The target was bacterial translation initiation factor IF-3: MNEQIRVREVRVISPEGEQLGIFPTHEALRMAYERNLDLVEVAPQARPPVCRIMDYGKYKYEQAKRDREARRRQKIVDIKEVKMRPRIDQHDFEVKLRNARRFLEDGDKVKATIMFRGREIVHADLGRQVLERLAKAVEDIATVERRPVVEGRNMTMVLAPRPQAAARPEPRPEARPAAQEAGNAAAPAGGEPRST

The starting binder was a nanobody: EVQLVESGGGLVQPGGSLTLSCAASGFTVSRSRMAWYRQAPGKKRELVAGIKISGRIDYMDSVKGRFTISRDNAKNSVYLQMNSLRAEDTAVYYCATFVYYENGDENVWGQGTLVTVSS

A model of the two together, with the target as the first chain:
Amino acid sequence: MNEQIRVREVRVISPEGEQLGIFPTHEALRMAYERNLDLVEVAPQARPPVCRIMDYGKYKYEQAKRDREARRRQKIVDIKEVKMRPRIDQHDFEVKLRNARRFLEDGDKVKATIMFRGREIVHADLGRQVLERLAKAVEDIATVERRPVVEGRNMTMVLAPRPQAAARPEPRPEARPAAQEAGNAAAPAGGEPRST
Amino acid sequence: EVQLVESGGGLVQPGGSLTLSCAASGFTVSRSRMAWYRQAPGKKRELVAGIKISGRIDYMDSVKGRFTISRDNAKNSVYLQMNSLRAEDTAVYYCATFVYYENGDENVWGQGTLVTVSS
């Protein structure tokens, strides 16, 4: 994007989508600057690379919006939140524990949150102890996916159900791309990398 | 290896019925949440029905009362009974689950089974 574009020439597309032609990169940058927009590589593999003048912030915002909508439709696992105060009493703790256990037994993840108010944050150790107590109480069915972390006025931990299958096999990338070894050049041509 | 294999799709007239089956291997259905999704041509994949480990069931609104999800823990299988089928139910149906491995987690999908509702 912008000055990070290192090639000497780029094909420029206007914000409206019109192809403007091929320009020196510095001139394309000026064209974007004068319109208070960004120069963005949209096809870096092209020769010359293709760039579009656009509002990158707006582009990123729209892209993030589309990604959130897509994930919402593909929801297979839920994350259930259990909220507590650092000075939770035993009865209320047992209620939260029972809920957390039920969620984990259903296959959901649990986000356990300690909410601090006012000066309570100076007692972060109390909050951590509550979360560690919860994690121990469900260790037979769950693991700690994310350890307690303070974020703002909250401390959060994520619990996940225990694994139900063996370790996921790692992909076997190489050779498989039946590429006619057109990779005749690949760095590996030096059969002596850092075999270290 | 975790696998899901769907079967039971086919051509059926409006108002007809089909039963889809999903055979699971590499994990235990009773200890996993299971779901059926569908994808019609030109549309995005959508949740049809889900069953949680506890047995709690959810359906999309348009199939409530017509479709029934169930599981058979002894056969390690999940079923979708589809009644009163409509043309809008035409889609590829996928069985799906979420698997927790020791080194991560992932969505697992079957290859799908085609259901066509047509005169």

The site comprised a target loop carrying Ile76, Val77 and Asp78, a largely acidic stretch from Glu105 to Lys109, and a proline-rich segment running from Ala160 into the tail. The binder's CDR1 and CDR2 brought basic side chains to the acidic residues, while CDR3 lay against Ile76 and the tail. Residues are numbered sequentially along each chain, not by an antibody scheme. All structures and effects on binding were computed rather than measured. Each mutant was compared with its parent, the best design at that point.

## Mutant 1: position 54

Ser54, which hydrogen-bonded to target Asp106, was changed to Thr. Predicted binding was essentially unchanged, and the parent was kept. Threonine preserved the bond and added packing against target Glu105 and Asp106, apparently to little effect.

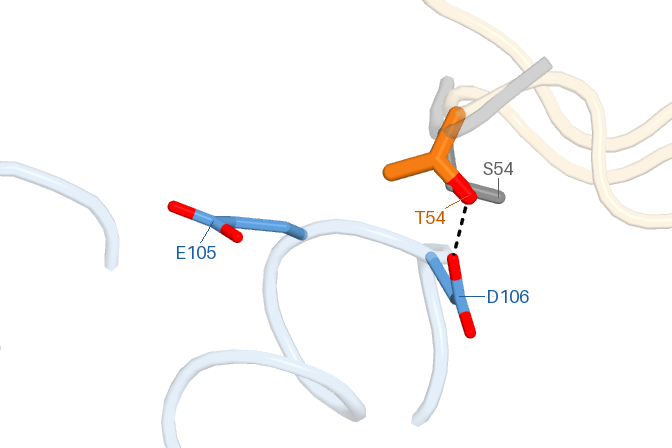
Ser54 to Thr beside target Glu105 and Asp106, with the old side chain gray, the new one orange and target residues blue. Each close-up shows one of several predicted models, with close polar atoms joined by dashes; only those that persist from model to model count as bonds in the text.

## Mutant 2: positions 100, 101 and 103

Tyr100 to Asp, Tyr101 to Pro and Asn103 to Asp were combined. Tyr100 had contacted target Gly107, Lys109, Ala160, Pro161 and Gln164, and the other two had touched target Ala167 and Arg168. The mutant was predicted to bind worse. It could not be placed reliably, perhaps because two aromatic rings were gone.

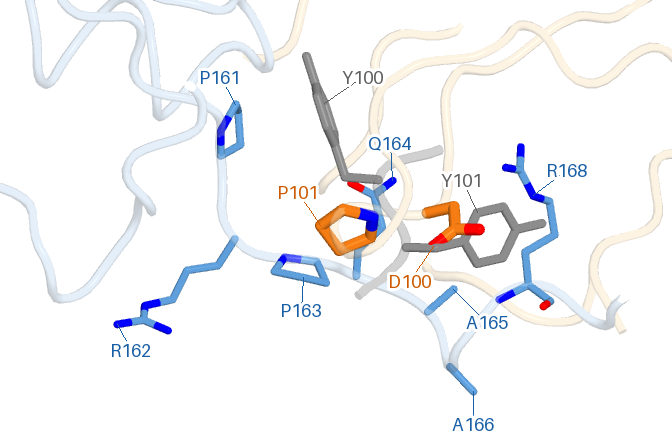
Tyr100 to Asp and Tyr101 to Pro, overlaid on the parent's pose near target Pro161, Gln164 and Arg168.

## Mutant 3: position 103

Asn103 to Asp was next made alone. The asparagine had touched target Ala167 and hydrogen-bonded to the Arg168 backbone. Modelled binding stayed level, and the change was not retained. Aspartate made no lasting contact, suggesting that those interactions were dispensable.

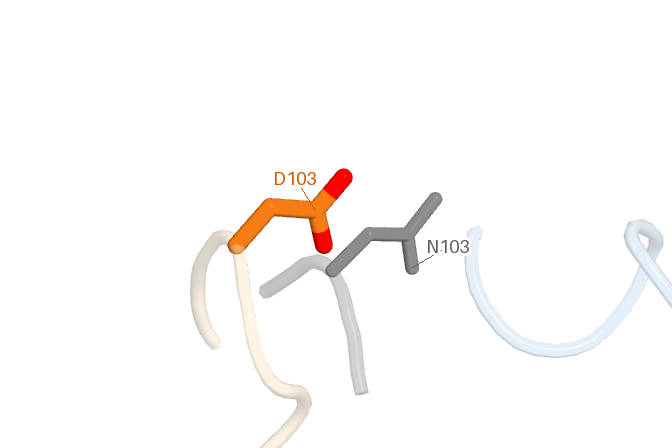
Asn103 to Asp, with the parent overlaid on the mutant's pose.

## Mutant 4: position 101

Tyr101, which rested against target Ala165, Ala167 and Arg168, became Glu. Worse binding was predicted, with no dependable pose. The tail probably needed the ring's broad surface more than a charge complementary to its arginine.

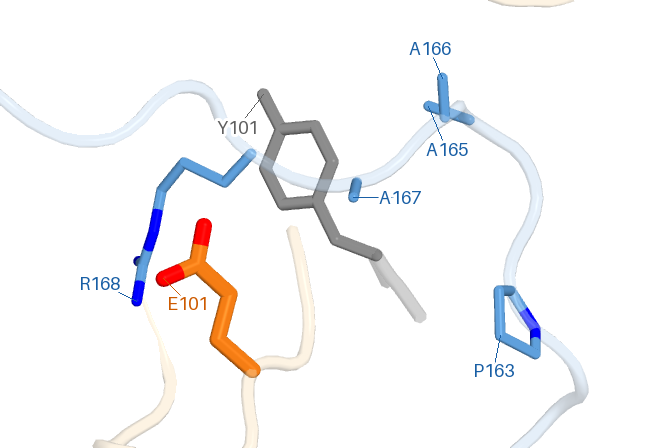
Tyr101 to Glu, overlaid on the parent's pose near target Ala165, Ala167 and Arg168.

## Mutant 5: positions 56, 102 and 105

This mutant carried Arg56 to Gln, Glu102 to Leu and Asp105 to Lys. Binder Arg56 and Asp105 had formed salt bridges with target Asp106 and Lys109, respectively, and Glu102 had touched target Pro163. It was predicted to bind worse, and its placement was uncertain. Removing both charge pairs was a plausible cause, although no change was isolated.

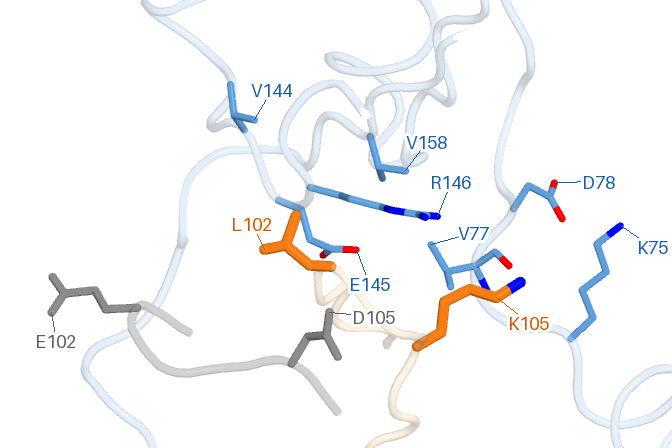
Asp105 to Lys and Glu102 to Leu, overlaid on the parent's pose with target Val77, Glu145 and Arg146.

## Mutant 6: position 102

Glu102 to Asp shortened the side chain lying against target Pro163. This made no appreciable difference to predicted binding, so the parent stood. The proline contact survived, while binder Asp105 lost a seemingly minor backbone hydrogen bond to target Arg168.

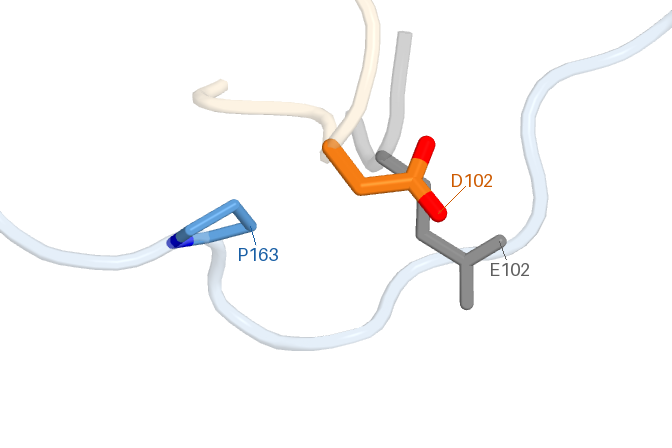
Glu102 to Asp beside target Pro163.

## Mutant 7: positions 100, 103 and 107

Tyr100 to Ile was joined by Asn103 to Arg and Asn107 to Ile. The original residues had met the target around Lys109, Ala167 and Ile76, respectively. The prediction was for worse binding, and no trustworthy pose emerged. Loss of the tyrosine may have contributed, but the three effects could not be separated.

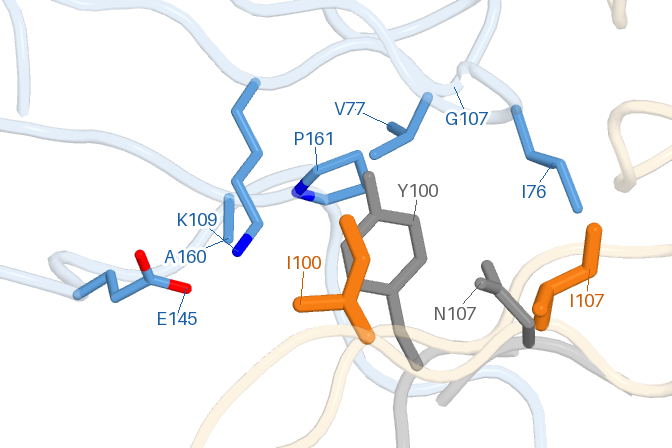
Tyr100 to Ile and Asn107 to Ile, overlaid on the parent's pose near target Ile76, Lys109 and Pro161.

## Mutant 8: positions 27, 33 and 101

The changes were Phe27 to Leu, Arg33 to Ser and Tyr101 to Pro. Phe27 had grazed target Gln164, Arg33 had paired with target Asp78 and Asp108, and Tyr101 had lain along the tail. This combination was predicted to bind worse and lacked a well-defined pose. Given mutant 4, losing Tyr101 may have sufficed.

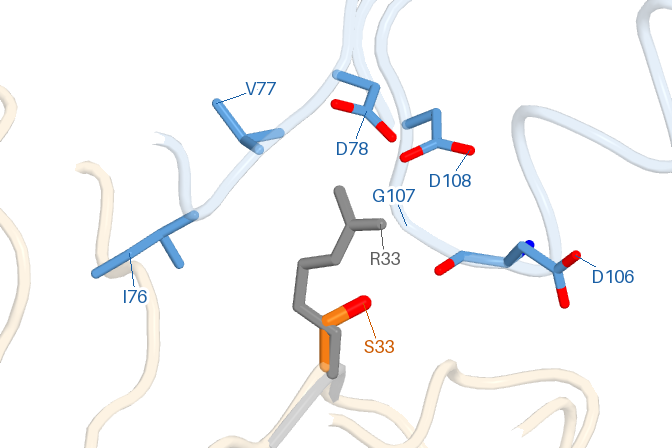
Arg33 to Ser, overlaid on the parent's pose near target Ile76, Asp78 and Asp108.

## Mutant 9: position 103

Asn103, next to target Ala167 and Arg168, was changed to Glu. The mutant was predicted to bind about as well as the parent and was set aside. Glutamate only brushed target Arg168, again implying that this position contributed little.

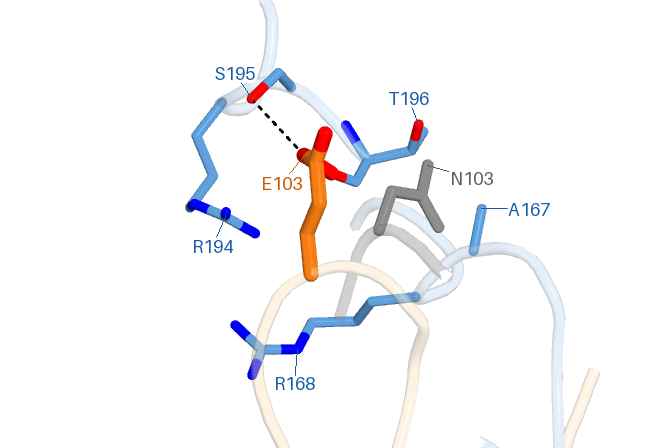
Asn103 to Glu near target Ala167 and Arg168.

## Mutant 10: position 33

Arg33 to Val replaced a residue that formed salt bridges with target Asp78 and Asp108 and hydrogen-bonded to the Ile76 backbone. The mutant was predicted to bind far better and became the parent.

In a shifted pose, valine packed against target Ile76, Val77 and Gly107. Binder Tyr37 gained hydrogen bonds to the backbone of target Gln74 and Ile76, and binder Glu106 reached target Arg168, while Ser32 lost its bond to target Gln164. A compact nonpolar side chain probably fitted this hydrophobic patch better than a long, charged one that is costly to strip of water.

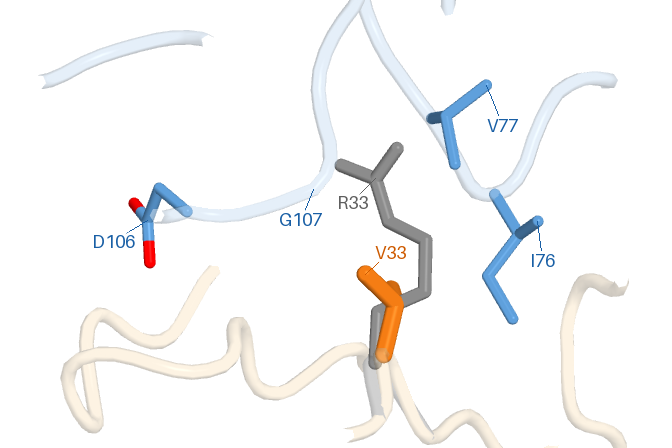
Arg33 to Val beside target Ile76, Val77 and Gly107.

## Mutant 11: positions 54, 98 and 99

Ser54 to Thr, Phe98 to His and Val99 to Leu were made together. Ser54 had bonded to target Asp106, Phe98 had covered target Ile76 and Val77, and Val99 had scarcely reached target Gln164. Better binding was predicted, and all three changes were carried forward.

The new residues kept much the same partners, but the pose moved again. Binder Arg45 now lay against target Arg71 despite their like charges, and Ile53 met target Gly107. Tyr37 lost its newly gained bonds, and Val33 left target Ile76. These contacts did not clearly explain the gain.

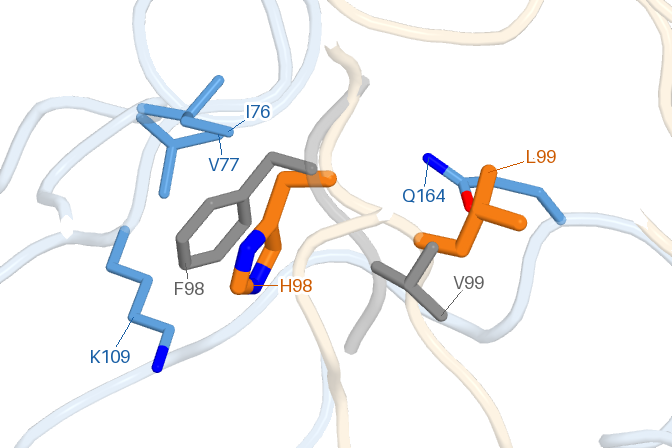
Phe98 to His and Val99 to Leu near target Ile76, Val77 and Gln164.

## Mutant 12: position 97

Thr97, in marginal contact with target Ile76, became Ile. Predicted binding worsened. Isoleucine found no stable partner, and although binder Val33 and Ala35 gained packing against target Ile76, framework contacts with target Arg71 and Gln74 disappeared. The larger residue may have altered how the framework sat.

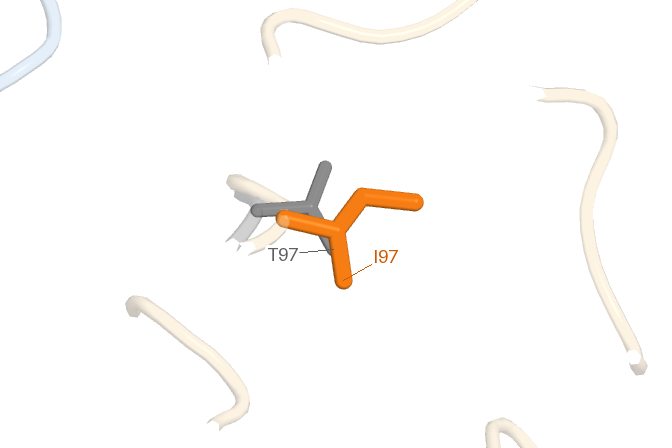
Thr97 to Ile, with the parent overlaid on the mutant's pose.

## Mutant 13: position 54

Thr54, which contacted target Glu105 and Asp106, was returned to Ser. The two designs were comparable in predicted binding, and threonine stayed. Serine still hydrogen-bonded to target Asp106. The gain in mutant 11 therefore probably arose from position 98, position 99 or both.

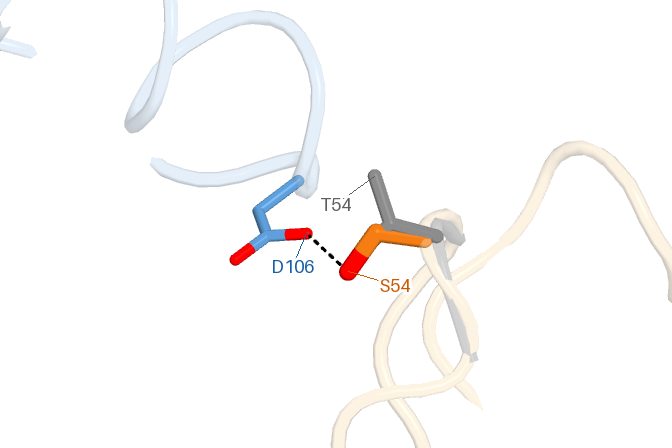
Thr54 to Ser beside target Asp106.

## Mutant 14: positions 31, 33 and 102

Arg31 to Gln and Glu102 to His accompanied the reversion of Val33 to Arg. Arg31 had bonded through its backbone to target Gln164, Glu102 had touched target Pro163, and Val33 had packed against target Val77 and Gly107. The mutant was predicted to bind far worse.

Positions 31 and 102 kept their contacts. Arg33 regained a salt bridge with target Asp108, but binder Ile53 lost its backbone bond to target Asp106 and its packing against Gly107. Together with mutant 10, this suggested that arginine hindered a close fit, although the other changes may have contributed.

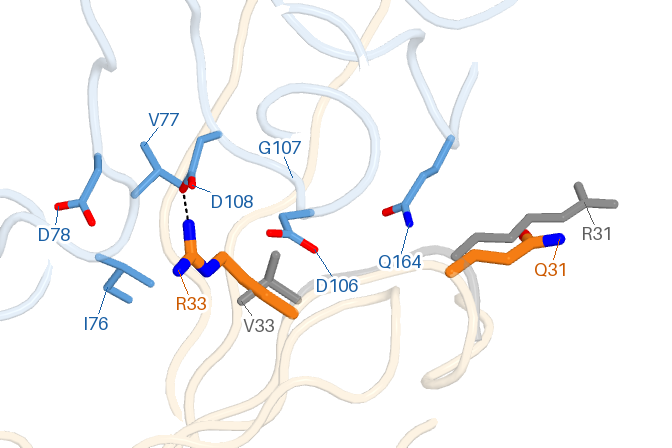
Val33 to Arg and Arg31 to Gln near target Val77, Asp108 and Gln164.

## Mutant 15: position 99

Leu99, which only skimmed target Gln164, was changed to Ser. This mutant was predicted to bind worse. Serine made no persistent contact, and neighbouring Tyr100 lost a backbone hydrogen bond to target Gln164, though Tyr37 gained a bond to target Lys75. A nonpolar residue here may have supported the shape of CDR3.

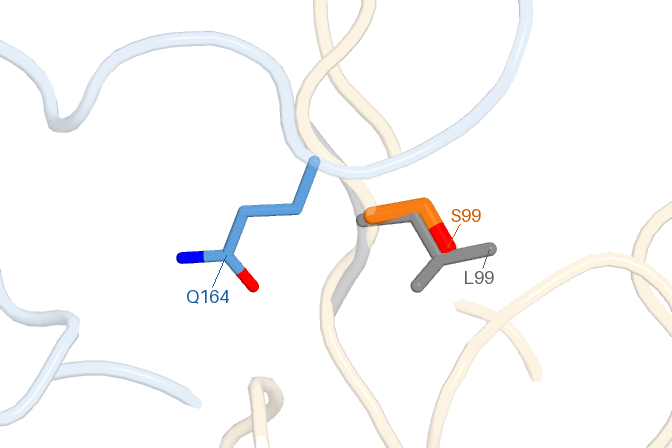
Leu99 to Ser near target Gln164.

## Mutant 16: positions 54, 98 and 100

Thr54 to His, His98 to Gln and Tyr100 to Phe were combined. Thr54 had bonded to target Asp106, His98 had covered target Ile76 and Val77, and Tyr100 had bonded to target Gly107 and Gln164. Binding was predicted to be worse.

His54 and Gln98 kept their packing and bonded to the backbone of target Glu105 and Val77, respectively. Phe100 still packed but lost the tyrosine's hydrogen bonds. Binder Lys52 and Asp58 also approached like charges, target Lys80 and Asp78. Either the missing hydroxyl or repulsion could have mattered.

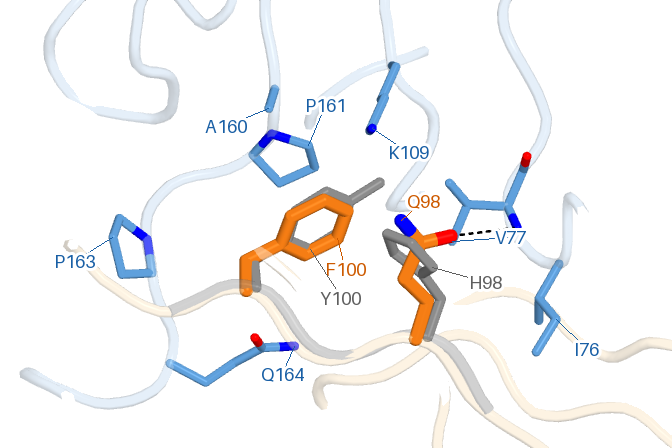
Tyr100 to Phe and His98 to Gln near target Val77, Lys109 and Pro161.

## What the predictions favoured

The best design was mutant 11, which carried Arg33 to Val, Ser54 to Thr, Phe98 to His and Val99 to Leu and was predicted to bind far better than the start: EVQLVESGGGLVQPGGSLTLSCAASGFTVSRSVMAWYRQAPGKKRELVAGIKITGRIDYMDSVKGRFTISRDNAKNSVYLQMNSLRAEDTAVYYCATHLYYENGDENVWGQGTLVTVSS

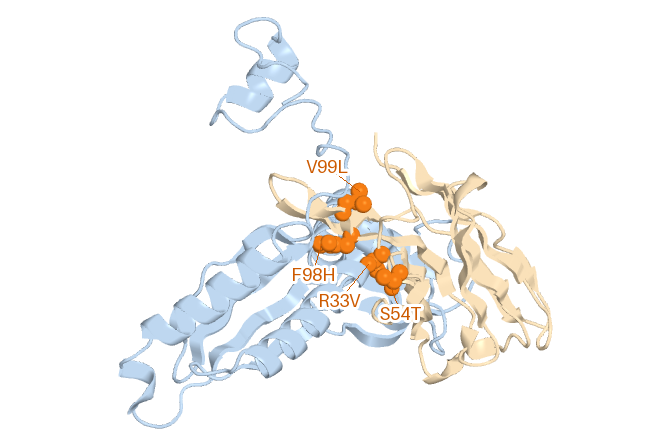
The final complex, with the target pale blue, the binder pale orange and the changed side chains as orange spheres.

The clearest preference was for compact, nonpolar valine at binder position 33, facing target Val77 and Gly107. Around it, Tyr37, Trp109 and a ring at position 98 covered target Ile76. In CDR2, basic Lys52 and Arg56 paired with the target's aspartates, Ile53 packed beside them, and either Ser or Thr served at 54. In CDR3, the predictions favoured a nonpolar residue at 99 and tyrosine at 101. They also supported Tyr100 and an acid at 105 opposite target Lys109, though only through combined changes. Positions 102 and 103 tolerated the acidic replacements tried.

The changes to avoid were Ile at 97, Ser at 99 and loss of the ring at 101. Above all, the predictions disfavoured arginine at 33, despite the salt bridges it offered.